# Mutating a minibinder against a DUF2769 domain-containing protein

Target, a DUF2769 domain-containing protein: MGSVEKSKENLSKCICMKCPSYSFACKMKAMPKNVMSMMKGDISKVEHMEGLFCSFGISKCITEEKGCICGDCKVYKENNLTNSYYCLVENGK

Starting binder: GKSKKLKKVLKKLKKFFKKHYDELKKVFKKQKKKKKKKGSDEEEEEIIKAMEEMIEAAAKDDDKKMMEVFNKLFKKNPDKAEDVIEFFLKMLN

Modelled complex:
Amino acid sequence: MGSVEKSKENLSKCICMKCPSYSFACKMKAMPKNVMSMMKGDISKVEHMEGLFCSFGISKCITEEKGCICGDCKVYKENNLTNSYYCLVENGK
Amino acid sequence: GKSKKLKKVLKKLKKFFKKHYDELKKVFKKQKKKKKKKGSDEEEEEIIKAMEEMIEAAAKDDDKKMMEVFNKLFKKNPDKAEDVIEFFLKMLN
Repeated sequence: MGSVEKSKENLSKCICMKCPSYSFACKMKAMPKNVMSMMKGDISKVEHMEGLFCSFGISKCITEEKGCICGDCKVYKENNLTNSYYCLVENGK
Repeated sequence: GKSKKLKKVLKKLKKFFKKHYDELKKVFKKQKKKKKKKGSDEEEEEIIKAMEEMIEAAAKDDDKKMMEVFNKLFKKNPDKAEDVIEFFLKMLN
């Protein structure tokens, strides 16, 4: 799978920050590294971010299924994704 | 322009940091200790320090200090400030 591009456009469309499974604590812990990654310039070469999980892979912090809103995401729809919990399971479930 | 966007972000950041002061302090204190123990990524540590400085400045309603910390952080990467500003706005939404 690997169809979702690591791009500024997809990051801007992404709604992972609003997901009930993405806790406040996880968001804040991720902030320094996410900011550092955005400052490096070429997002397509970033190995991992704690966001846009359908592109960057499973979270290193999120551990519980507390609801999934992937189906409401433009990135999800535009890339014809069908699974849930891309933040928790490699390639979703 | 950019100055107008930055002032908007910093006002929202101030309200957010004041609202969540205790939890943010715990998260970043713990994260700073963990990063020092594992050795350092100097750029990530700089961002953690800047976030801590902004959290304390927000608690004191020190808008001048918040602006100074933000500008210092992007001194080396001024062309990335807009991308990071947009990221913060999404987080606070």

All structures here are computed models, and the binding outcomes are predictions drawn from them, not measurements.

## Trial 1: F28M and D41E

Q: Do F28M and D41E make the starting binder, our first reference, stickier to the target?

A: No, it is predicted to be about equally sticky. In a binder loop, the longer Glu41 forms a salt bridge with target Lys40, but in helix 1, Met28 loses Phe28's contact with target Pro32. These effects may cancel. The reference stays.

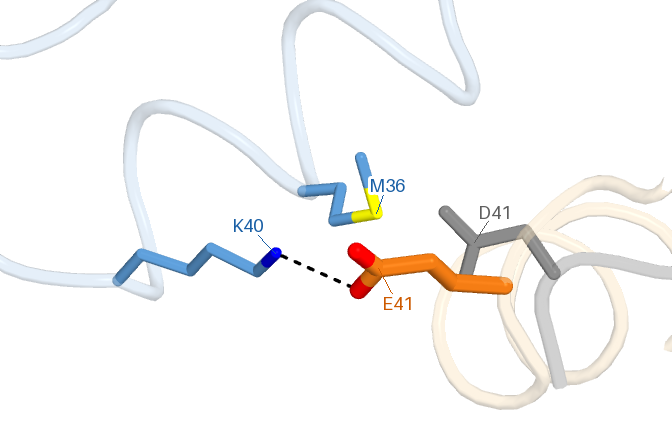
D41E beside target Met36 and Lys40, with the old side chain gray, the new one orange and target residues blue. Each close-up shows one of several predicted models, with close polar atoms joined by dashes; only those that persist from model to model count as bonds in the text.

## Trial 2: H20A, V27Q and F87I

Q: Do H20A, V27Q and F87I leave binding unchanged?

A: No, predicted binding goes down. In helix 1, binder Ala20 loses target Phe24, and binder Gln27 loses target Lys29. In helix 4, binder Ile87 trades target Met17, Met31 and Asn34 for Lys8 and Leu11. Removing rings may thin the packing, though no single mutation can be blamed. None is kept.

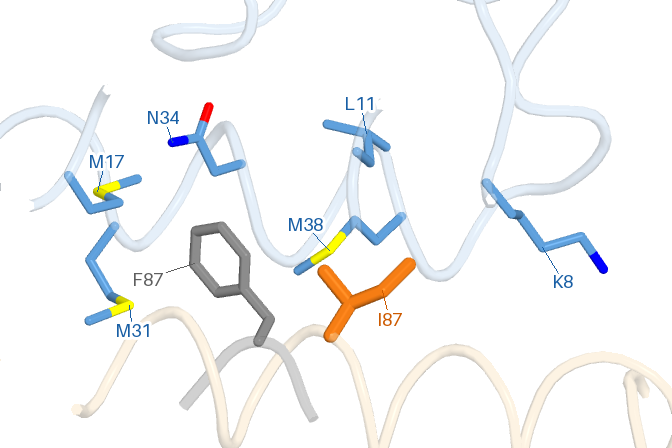
F87I with target Lys8, Leu11, Met17, Met31, Asn34 and Met38.

## Trial 3: L24R and N77Q

Q: Do L24R and N77Q improve complementarity at the interface?

A: No, modelled binding worsens. Binder Arg24, in helix 1, still lies against target Phe24 and Met28, and the binder's loop residue Gln77 still meets target Met39. Placing a charge against nonpolar side chains is a plausible cost, but Gln77 may contribute. Both are dropped.

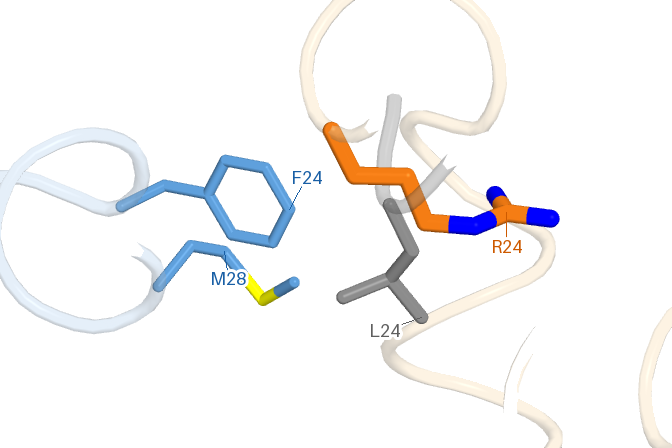
L24R with target Phe24 and Met28.

## Trial 4: E23Y and E43L

Q: What happens to binding in the variant with E23Y and E43L?

A: It likely goes up. In helix 1, binder Glu23 meets only target Phe24, whereas tyrosine also covers target Ala25 and Met28. In helix 2, binder Leu43 keeps target Met36 and adds Met39 and Lys40. Both mutations replace a charge with nonpolar surface, which probably suits these methionine-rich patches. The pair shares the credit and enters the reference.

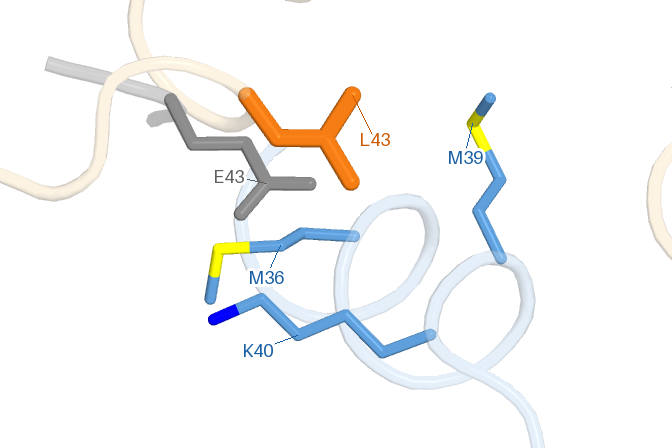
E43L with target Met36, Met39 and Lys40.

## Trial 5: K49E

Q: What's the likely effect of K49E?

A: Likely no real change. Binder position 49, in helix 2, makes no lasting contact with the target as either lysine or glutamate, which may be why reversing its charge matters so little. The reference keeps Lys49.

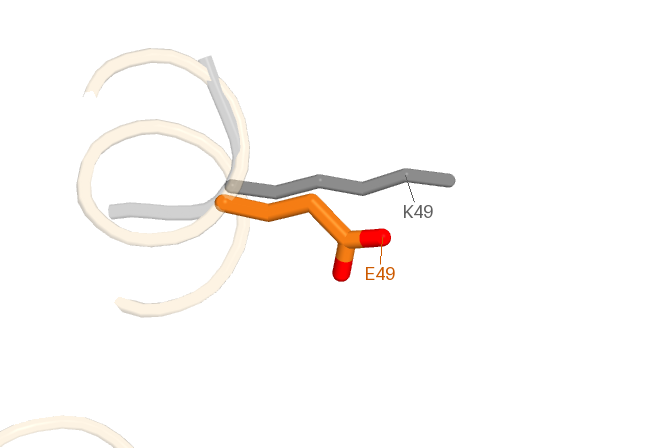
K49E, with no target residue near enough to draw.

## Trial 6: H20Y and F88I

Q: Do H20Y and F88I make this binder stickier?

A: No, it is modelled as about equally sticky. Binder Tyr20 rests against target Phe24 as histidine does. In helix 4, binder Ile88 gives up the phenylalanine's contacts with target Met31 and Val35. Those contacts may be dispensable, or the tyrosine may compensate. Neither mutation is kept.

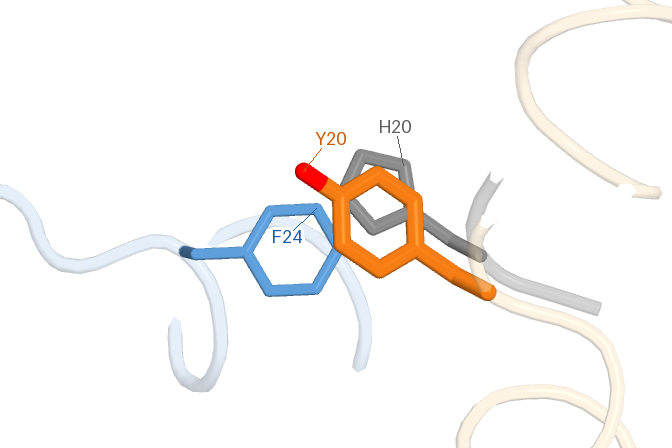
H20Y with target Phe24.

## Trial 7: I47V, M51L and N77H

Q: Do I47V, M51L and N77H leave binding unchanged?

A: No, predicted binding goes up. In helix 2, binder Val47 retains target Pro32, Val35 and Met36 but releases Met39, while binder Leu51 reaches target Pro32 as well as Met31. Binder His77 settles against target Met39, which the asparagine only grazes in the reference. The redistributed packing may fit more snugly, though individual contributions are unknown. All three mutations join the reference.

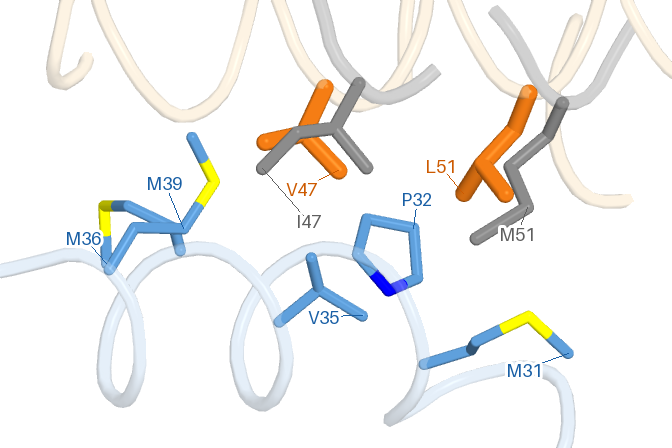
I47V and M51L with target Met31, Pro32, Val35, Met36 and Met39.

## Trial 8: Y23K and L43S

Q: Do Y23K and L43S improve the fit to the target?

A: No, computed binding worsens sharply. Binder Lys23 keeps target Met28 but loses Phe24, and binder Ser43 keeps target Met36 but loses Met39. A charged chain and a small polar one probably cover these nonpolar patches poorly. The reference stands.

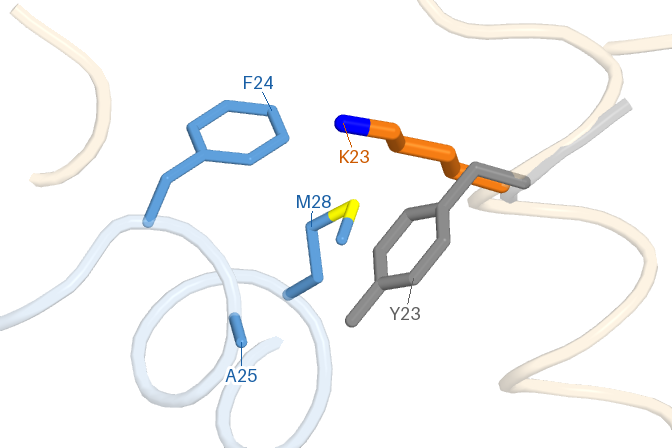
Y23K with target Phe24, Ala25 and Met28.

## Trial 9: V27I

Q: What happens to binding in the V27I variant?

A: It likely stays put. Either side chain at binder position 27 leans on target Lys29, so the added carbon finds no new partner. Val27 remains.

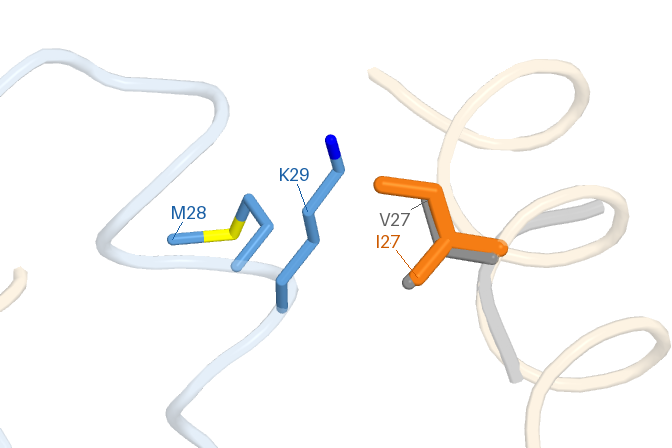
V27I with target Met28 and Lys29.

## Trial 10: F28L

Q: What's the likely effect of F28L?

A: Likely no real change. Binder Phe28 touches target Met31 and Pro32, whereas leucine only brushes that proline. Together with trial 1, this suggests that the ring contributes little despite its contacts. The reference keeps Phe28.

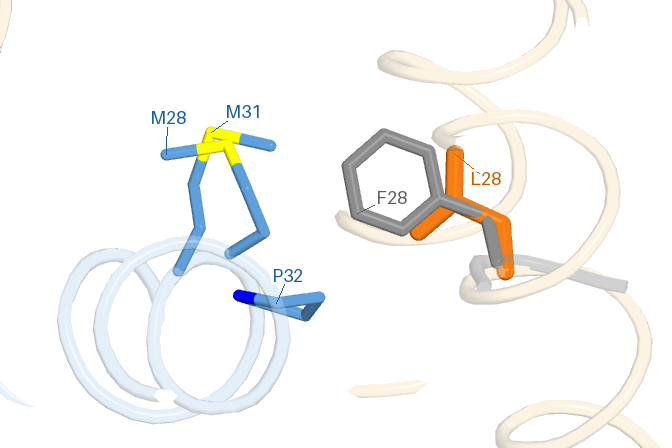
F28L with target Met28, Met31 and Pro32.

## Trial 11: L51V and V84I

Q: Do L51V and V84I make this binder stickier?

A: No, it is predicted to be far less sticky. The shorter binder Val51 loses target Pro32. In helix 4, binder Ile84 extends beyond target Val35 to Met38 and Met39. Elsewhere, binder Val27 loses target Lys29, and binder Val47 loses target Met36. Shifting bulk between helices may unsettle their fit, even as new contacts appear. Both mutations are dropped.

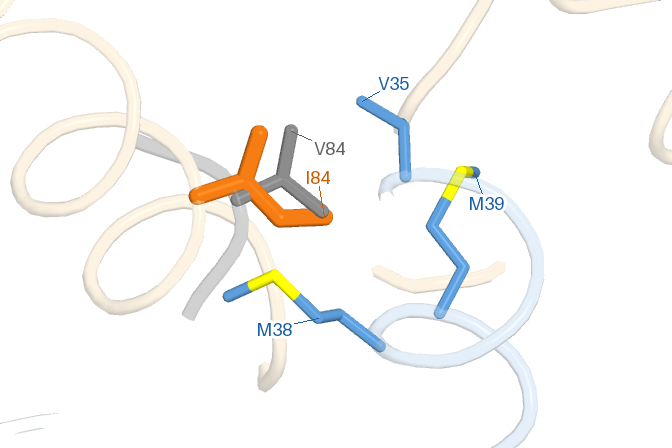
V84I with target Val35, Met38 and Met39.

## Trial 12: L24F, V27F and K90R

Q: Do L24F, V27F and K90R leave binding unchanged?

A: No, modelled binding falls steeply. The binder's new ring at position 24 adds target Met31, and that at 27 adds target Met28 and Pro32, but binder Gln31 loses its hydrogen bond to the backbone of target Lys29. In helix 4, binder Lys90 bonds to the target backbone at Leu11, Ser12 and Cys14, whereas arginine keeps only the bond to Ser12. The lost hydrogen bonds may outweigh the added packing. The reference stays.

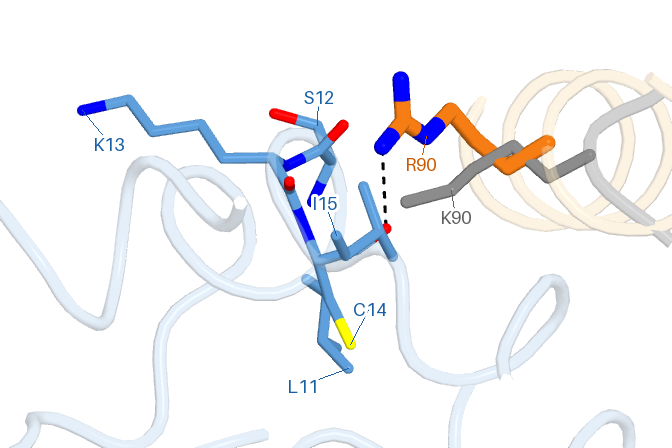
K90R with target Leu11, Ser12, Lys13, Cys14 and Ile15.

## Trial 13: F74M

Q: Does F74M improve complementarity at the interface?

A: Yes, predicted binding improves. Binder position 74, in helix 3, meets target Met39 before and after, while target Met31 exchanges binder Phe88 for binder Phe17. The contacts do not clearly explain the gain, though a flexible methionine may let the helices settle better. Met74 enters the reference.

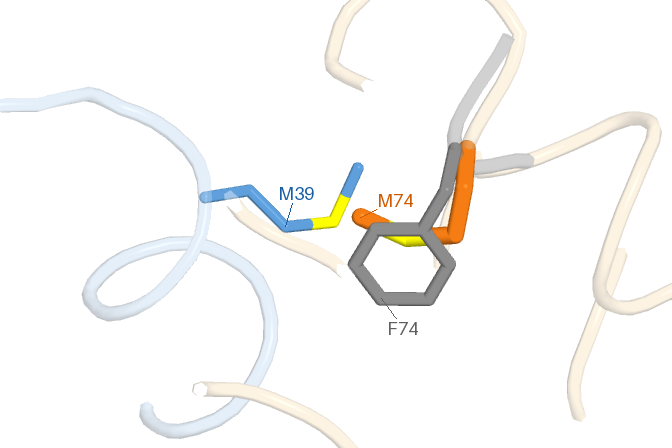
F74M with target Met39.

## Trial 14: M74W

Q: What happens to binding in the M74W variant?

A: It likely goes down. Binder Trp74 still meets target Met39, but the exchange at target Met31 reverses. Binder Val84 also loses target Val35, and binder Met91 loses target Met28. With methionine outperforming both aromatics, rigid bulk here may disturb the surrounding packing. Met74 stays.

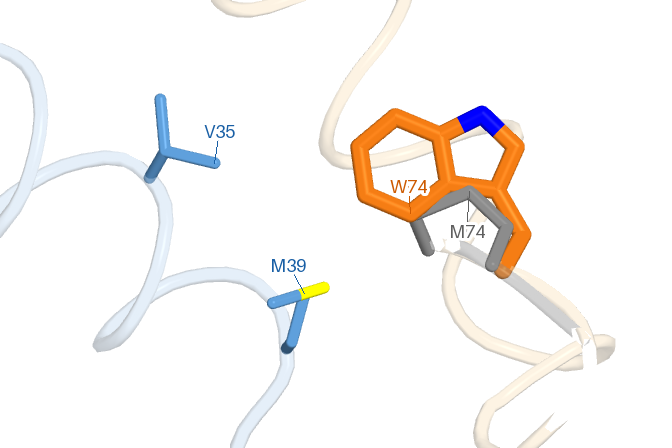
M74W with target Val35 and Met39.

## Trial 15: Y23A and K80L

Q: What's the likely effect of Y23A and K80L?

A: Likely a large loss in binding. Binder Ala23 scarcely reaches target Phe24 and loses Ala25 and Met28. In helix 4, binder Leu80 keeps target Met39 and Gly41 while removing a positive charge near target Lys8. The missing tyrosine seems the likelier cause, echoing trial 8, although neither trial isolates it. Both mutations are dropped.

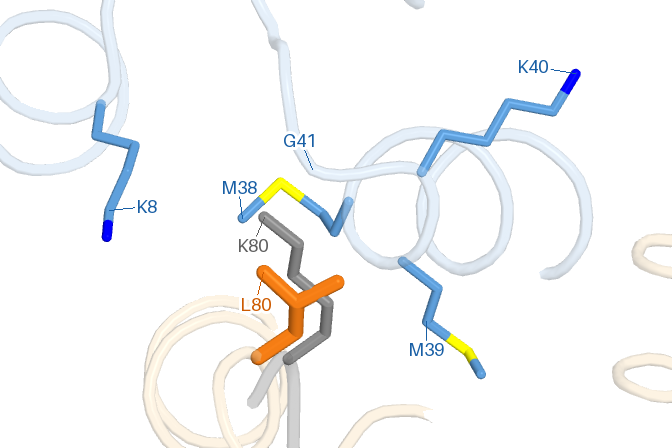
K80L with target Lys8, Met38, Met39, Lys40 and Gly41.

## Trial 16: H20F

Q: Does H20F make this binder stickier?

A: No, it is expected to be less sticky. Binder Phe20 still touches target Phe24, though binder Phe17 loses target Met31. The contacts explain little. Since tyrosine is tolerated alongside F88I, a ring with a polar group may suit this position. His20 stays.

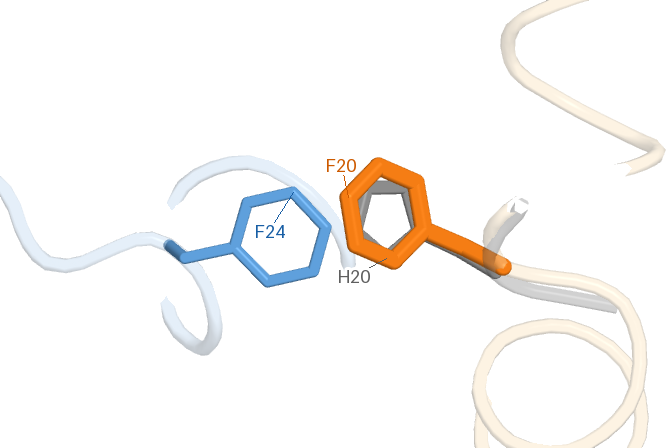
H20F with target Phe24.

## The design with E23Y, E43L, I47V, M51L, F74M and N77H

The best design overall comes from trial 13. It is predicted to bind far better than the starting binder, and its interface is modelled with confidence.

Final binder: GKSKKLKKVLKKLKKFFKKHYDYLKKVFKKQKKKKKKKGSDELEEEVIKALEEMIEAAAKDDDKKMMEVFNKLMKKHPDKAEDVIEFFLKMLN

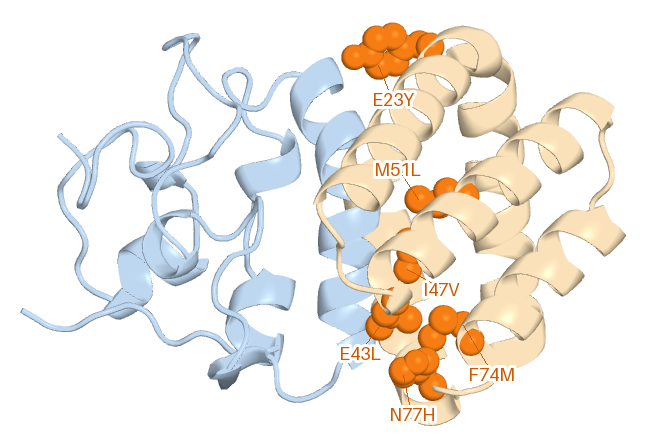
The final complex, with the target pale blue, the binder pale orange and side chains that differ from the start as orange spheres.

## What does this target want from a binder?

The predictions favor well-fitted, largely nonpolar cover for the target's methionine-rich helical surface. That means binder Tyr23 over target Phe24, Ala25 and Met28, and binder Leu43 against target Met36 and Met39. They also favor binder Val47 and Leu51 around target Pro32, together with binder His77 at target Met39. These choices are supported as groups; only the flexible binder Met74 shows a gain on its own.

The favored design also keeps polar anchors: binder Gln31, His77 and Lys90 hydrogen-bond to the target backbone, while binder Asp41 and Asp83 pair with target Lys40 and Lys8, respectively. Binder positions 28 and 49 appear tolerant.

On the binder, the predictions argue against phenylalanine at 20 and bulky aromatics at 74. Less directly, they discourage small or charged side chains at 23 and 43, a charge at 24, shrinking 51 while enlarging 84, and added bulk that comes at the cost of backbone hydrogen bonds.